The target was a Sel1 repeat family protein from Halomonas.

Target sequence: MHLFNKNLNAIILTALVAVAPQASAMASEDQTRIAQDIIRTLDAYAVYKMGQYDRAFGQYLDLAEDGSVQGMLNVANMYSTGKGIEQSDGKALNWYKKAAEAGNRLAMQQVANAYRQGNGVKKDMKRAEDWERRAQAVD

Starting nanobody, numbered sequentially along the chain: QVQLQESGGGLVQPGGSLRLSCAASGSTVSRYSMGWYRQPPGKQREWVATIYRRGVTAYADSVKGRFAISRDNAKNTVYLQMNDLKPEDTAVYYCNADLYISNSWGQGTQVTVSS

Modelled complex:
């Protein structure tokens, strides 16, 4: 399942909430930044679909460093799969943790799975269960 | 606003090398994703290479292994080292500074690969 599509929907919903209650207001810096992040994410996804994985990785890394949760998820997934960058479960987990700490449910599930399986971290079933409970509470 | 000036283009024989330079002013290159694009005769502009803010590099398949992008922050300059040049590398080469919706372009420098 493409993380890109799930986070695009979340970004759109956030933008609609911010824009709709303030329909008379001009675009705020936050609304403009959200729109820019959506455009950048779509551009990076197009690059990914063309198979230019190292380029897409660089674009997602810039997004992640700018605070984009979708960027963090995509960087983590590309580390996990070795697309566009040397495969690393440890680096993937670090990025999933950042996205999880920002409240992303999918990222929390990935962190839980990493602790459950020992992927990039020592196996720890207690922490895995804690993260899974947090993920179920997001809804 | 960043201003960009390319240099280093010219005429070269197949198999030869050139180094393009992109000198920046008005801002620092390290704040941007810096890229090279090229427009072959009668064709659309195409992406060649990018160096991202954290130093990650990416290349178009057609130039991988032959071209190298680099950045010198002290000189505020980005380079494109082009080795093993082929006739299909003939194009106007443009430098680009990308800060999401703010794109700046140079004027371009002609590279011609012909025997």

All complexes described here were modelled, so the binding outcomes drawn from them are predictions rather than measurements.

## Round 1: A58Q

A58Q, in the nanobody's CDR2, was predicted to weaken binding. Glutamine is longer and more polar than alanine, but neither version could be placed reliably on the target, so contacts offered no explanation. The starting design remained the template.

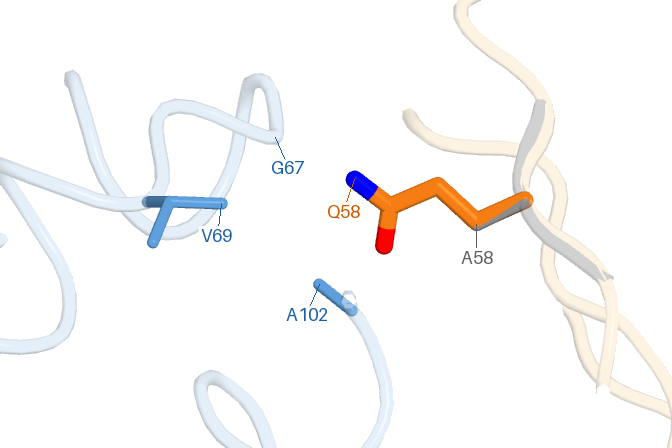
A58Q near target G67, V69 and A102, with the old binder laid onto the new pose (old side chain gray, new orange, target residues blue). Here and below, any dashes link polar atoms that lie close in one sampled model; the text follows the consensus of the predictions, so the two can differ.

## Round 2: L99R

The CDR3 substitution L99R was predicted to strengthen binding and was carried forward. The nanobody now adopted a defined pose, although R99 itself made no consistent contact with the target. Any benefit of trading a hydrophobic side chain for a charged one was presumably indirect.

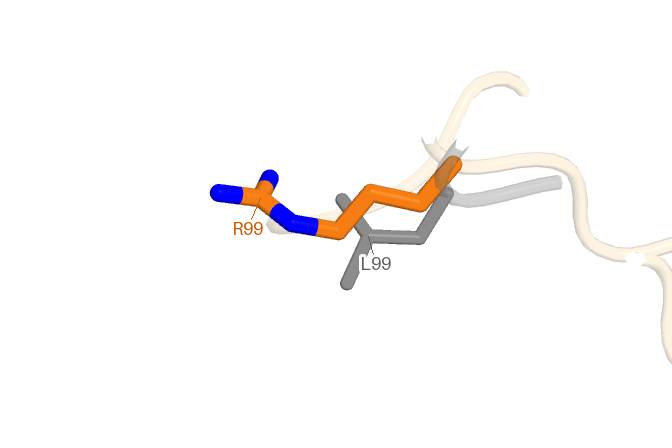
L99R, with no target residue close enough to draw.

## Round 3: Y52H/Y59F

Changing two CDR2 tyrosines, Y52H/Y59F, was predicted to weaken binding. In the template, Y52 hydrogen-bonded to the backbone of target R55 and lay against target G58 and Q59, while Y59 only grazed target D54. The variant had no reliable pose and was dropped. Y52 had more to lose, but the two effects could not be separated.

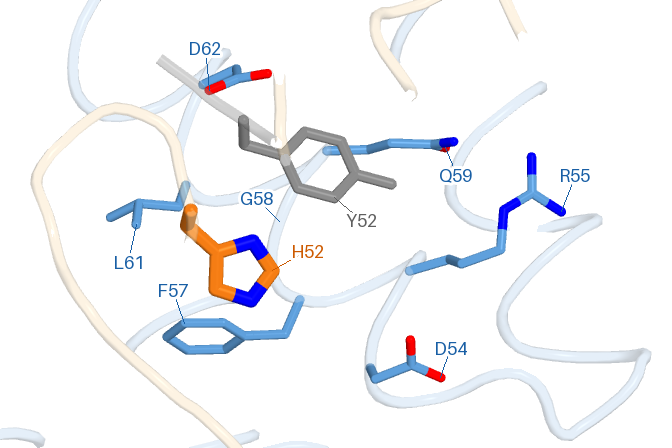
Y52H amid target residues including R55, G58, Q59 and D62.

## Round 4: R31S/R54A

R31S/R54A was predicted to strengthen binding and became the template. Position 31, in CDR1, had no stable partner before or after. In CDR2, R54 gave up a salt bridge with target E65, and A54 rested on target L61. The pose shifted, and the backbone of nanobody R53 gained a hydrogen bond to target D62. A smaller residue may have let the loop sit better against the helix, though neither substitution was tested alone.

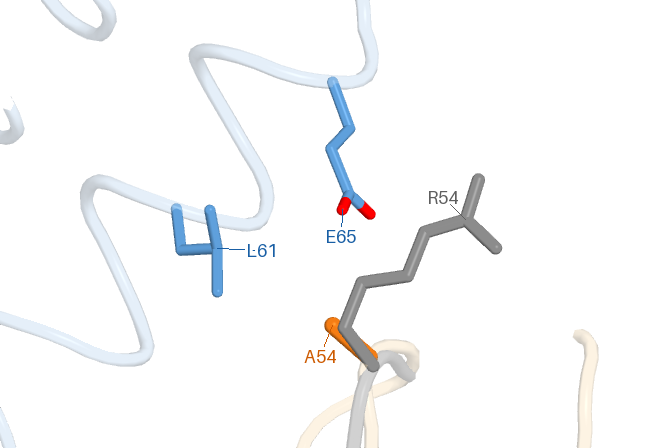
R54A beside target L61 and E65, with the old binder laid onto the new pose.

## Round 5: Y52N/R53K

The CDR2 pair Y52N/R53K was predicted to weaken binding and was set aside. Y52 had supplemented its hydrogen bond by packing along target R55, G58, Q59 and D62, while R53 had formed salt bridges with target D62 and D66. The variant docked differently, with neither new residue steadily engaged. Keeping the positive charge at 53 was not enough in this combination.

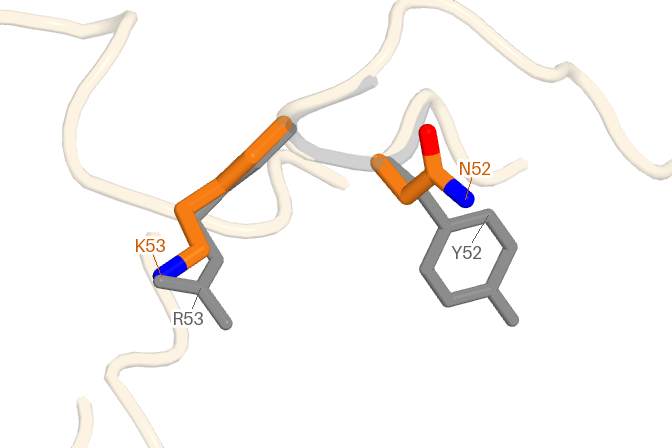
Y52N/R53K, with the old binder laid onto the new pose and no target residue near enough to draw.

## Round 6: Y52M/A58S

Y52M/A58S was predicted to weaken binding greatly, leaving the template unchanged. Methionine lacks tyrosine's ring and hydroxyl, and serine added polarity where A58 had nestled against target D54 and R55. No dependable pose remained, and either substitution could have been responsible.

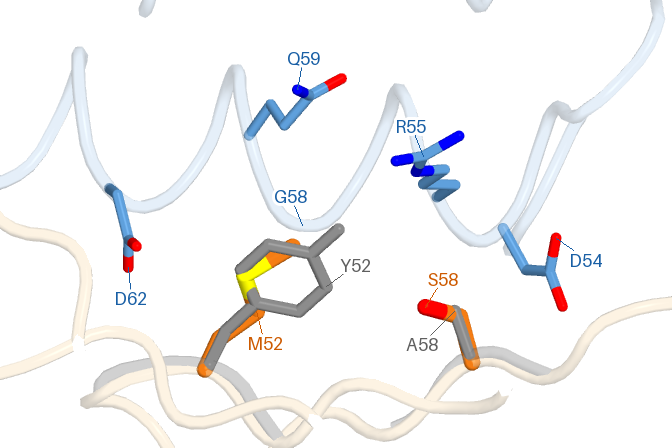
Y52M/A58S laid onto the earlier pose, with target D54, R55, G58, Q59 and D62.

## Round 7: A58Q

Tried on the current template, A58Q was predicted to weaken binding sharply and was again discarded. The variant lost its defined pose. Alanine's methyl group had fitted against target D54 and R55, and there was probably too little room there for glutamine.

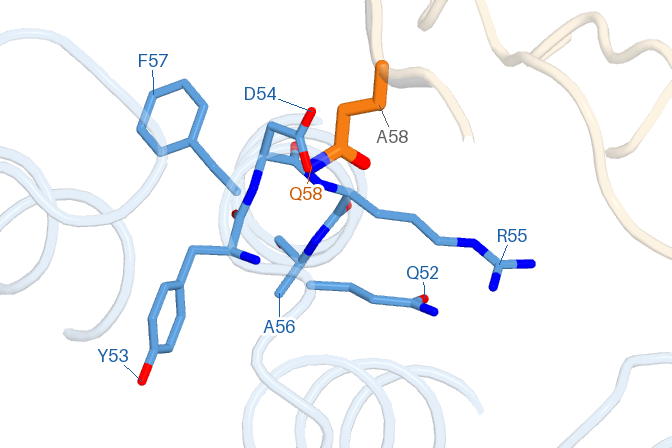
A58Q laid onto the earlier pose, beside the target stretch from Q52 to F57.

## Round 8: Y52F

Y52F was predicted to weaken binding severely, so tyrosine stayed. Phenylalanine kept the ring and removed only the hydroxyl, yet the nanobody could no longer be placed with confidence. This suggested that the hydrogen bond to the backbone of target R55 was an anchor that ring packing alone could not replace.

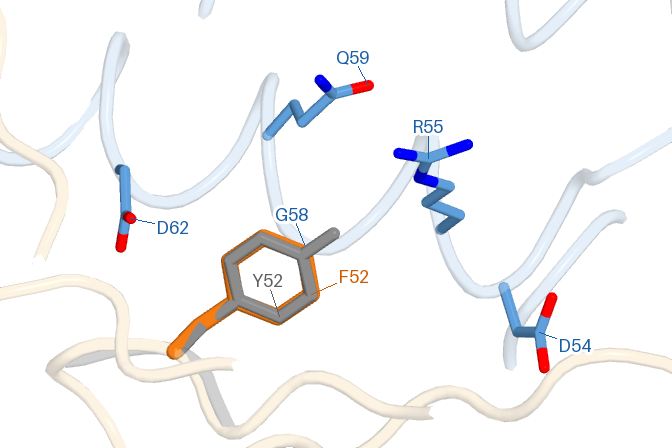
Y52F laid onto the earlier pose, with target D54, R55, G58, Q59 and D62.

## Round 9: Y52L/D98T

Together, Y52L/D98T were predicted to weaken binding by a wide margin, and neither was kept. The variant had no settled pose. D98, in CDR3, had lacked a steady target partner, so the likelier cause was leucine's inability to supply the hydrogen bond and flat ring of Y52.

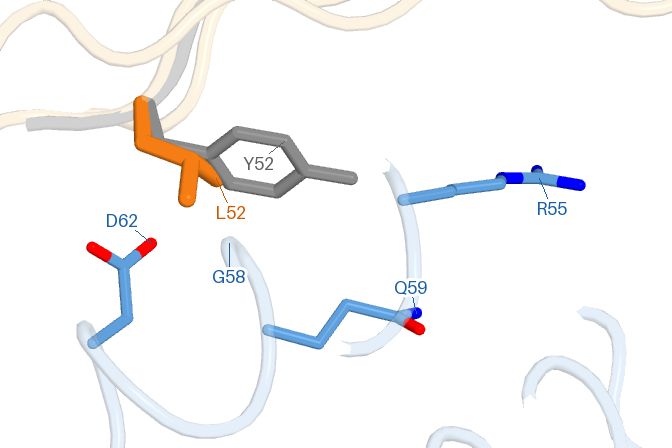
Y52L laid onto the earlier pose, near target R55, G58, Q59 and D62.

## Round 10: Y100R

In CDR3, Y100R was predicted to strengthen binding and entered the template. Tyrosine had simply leaned on target R40. Arginine packed against target R33 and R40 and formed a salt bridge with target D37. That pairing apparently outweighed the nearby like charges and two losses in CDR2: Y52's packing on target R55, and the hydrogen bond from R53's backbone to target D62.

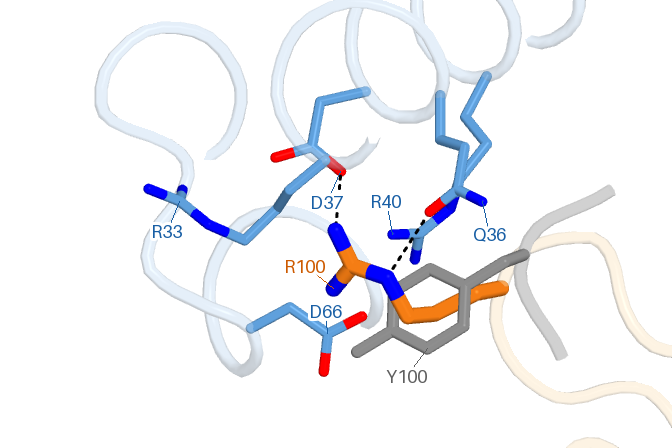
Y100R among target R33, Q36, D37, R40 and D66.

## Round 11: A54G

A54G was predicted to weaken binding, and alanine was retained. Its methyl group had rested on target L61, whereas glycine merely brushed target E65. Nanobody Y52 regained its packing on target R55, but this seemingly did not offset the lost hydrophobic contact or a more flexible loop.

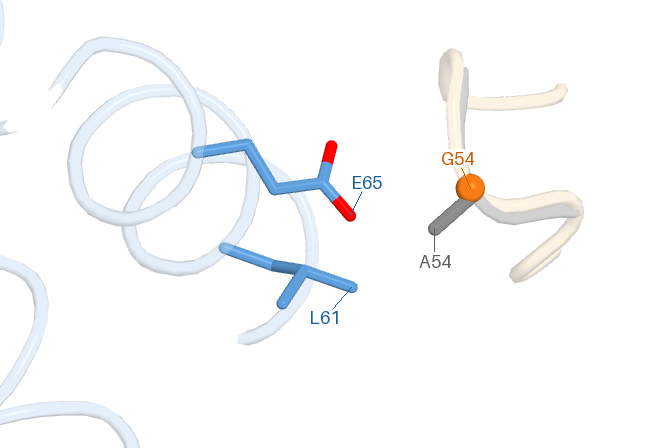
A54G beside target L61 and E65.

## Round 12: R100G

R100G was predicted to weaken binding substantially and was rejected. The salt bridge to target D37 and the packing on target R33 and R40 gave way to a glancing contact with R40. Relieving the like-charge repulsion appeared to be worth much less than the contacts arginine provided.

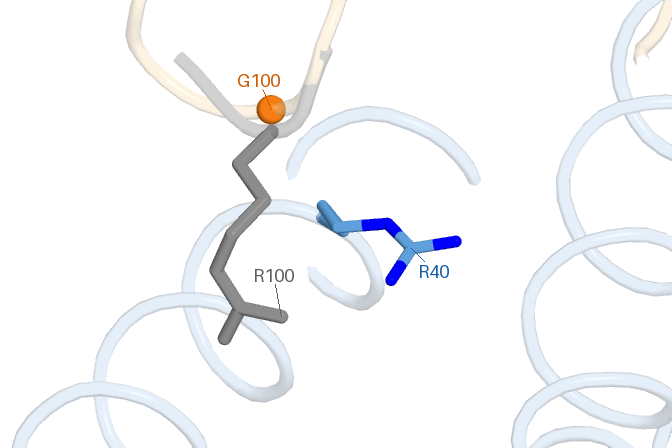
R100G near target R40, with the old binder laid onto the new pose.

## Round 13: R53G

Back in CDR2, R53G was predicted to weaken binding drastically, so the template stood. Although close to positively charged target R40, R53 had bridged target D62 and D66 and hydrogen-bonded to the D62 backbone. With glycine, no reliable pose emerged. This single substitution pointed to R53 as a second anchor.

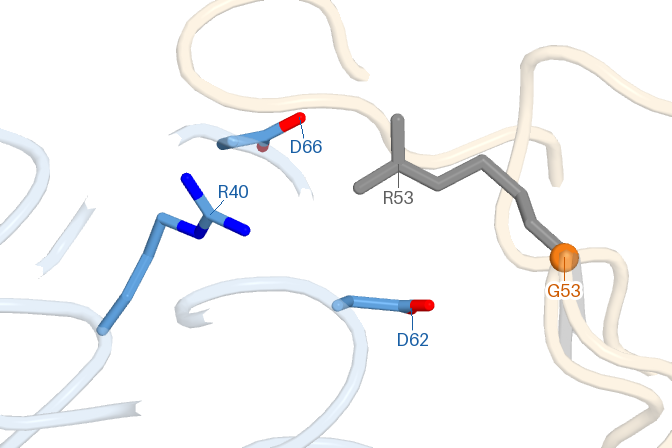
R53G with target R40, D62 and D66.

## Round 14: R53N/Y59D

R53N/Y59D was predicted to weaken binding greatly and went no further. N53 made a hydrogen bond through its backbone to target D62, but both salt bridges were gone. D59 gained a hydrogen bond through its own backbone to target D54, while bringing a negative charge close to that aspartate. Both substitutions plausibly worsened the match to an acidic surface.

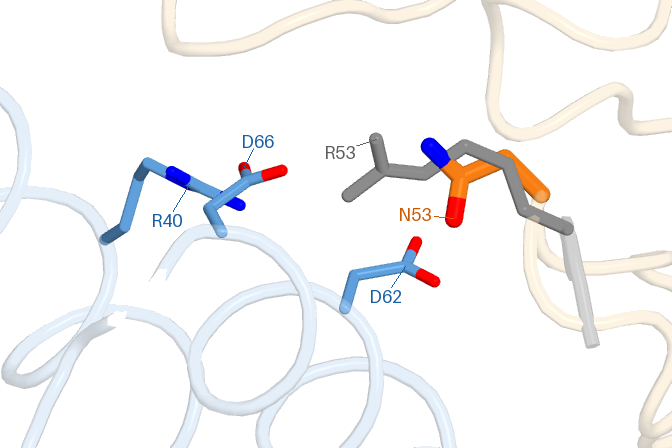
R53N with target R40, D62 and D66.

## Round 15: D98S

D98S was predicted to strengthen binding and was adopted. Neither aspartate nor serine touched the target consistently, so direct contacts did not explain the gain. Removing a negative charge may have altered how CDR3 presented its nearby arginines, but that remained conjecture.

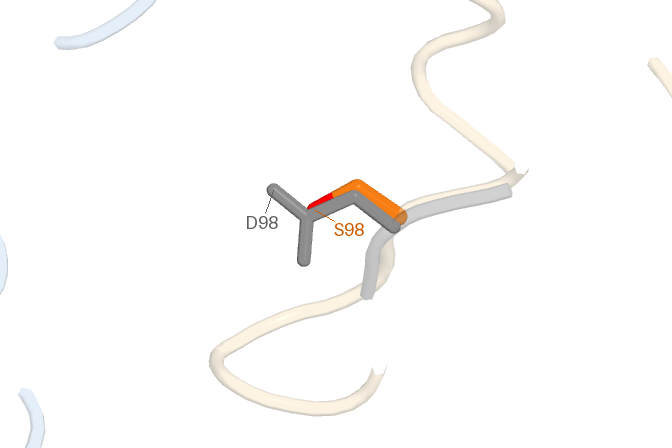
D98S, with no target residue within drawing range.

## Round 16: I101Y

The CDR3 substitution I101Y was predicted to weaken binding, and isoleucine stayed. It had packed against target Q36 and R40, whereas tyrosine lay on target R33 and Q36. Neighbouring R100 lost the hydrogen bond to target Q36 and the salt bridge to target D66 that it made in the current template. It now merely packed on D66 and sat near the like charge of target R33. The larger ring probably displaced it.

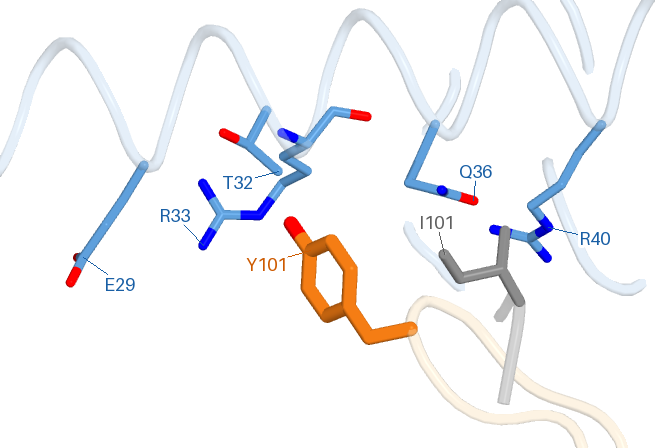
I101Y among target E29, T32, R33, Q36 and R40.

## The resulting design

The best design was the template from round 15, carrying R31S/R54A/D98S/L99R/Y100R. It was predicted to bind far more strongly than the starting nanobody, with a confidently modelled interface.

Final sequence: QVQLQESGGGLVQPGGSLRLSCAASGSTVSSYSMGWYRQPPGKQREWVATIYRAGVTAYADSVKGRFAISRDNAKNTVYLQMNDLKPEDTAVYYCNASRRISNSWGQGTQVTVSS

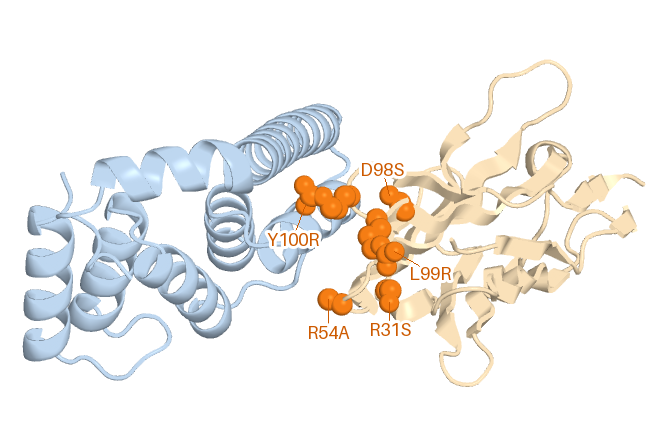
The whole final complex, with the target pale blue, the binder pale orange and side chains that differ from the start as orange spheres.

## What the predictions favored

CDR2 carried much of the interface. The predictions favored tyrosine at 52, with its ring on target G58 and Q59 and its hydroxyl reaching the backbone of target R55, and arginine at 53 to span target D62 and D66. Alanine was preferred over glycine at 54 and over glutamine at 58. In CDR3, they favored arginine at 100, engaging target Q36, D37 and D66, beside isoleucine at 101. Arginine at 99 and serine at 98 helped without steady contacts of their own.

Other nanobody residues completed the modelled interface, though none was tested alone. S33 hydrogen-bonded to target D62, W47 lay against target Q52 and R55, and V56 met target F57. The Y59 backbone and the K64 side chain both engaged target D54.

The predictions argued against replacing Y52, even with phenylalanine, stripping the side chain from R53 or R100, or adding bulk at 58 or 101. Overall, they favored a binder that fitted compact residues and a hydrogen-bonding tyrosine against the target's helix and reached its aspartates with arginines.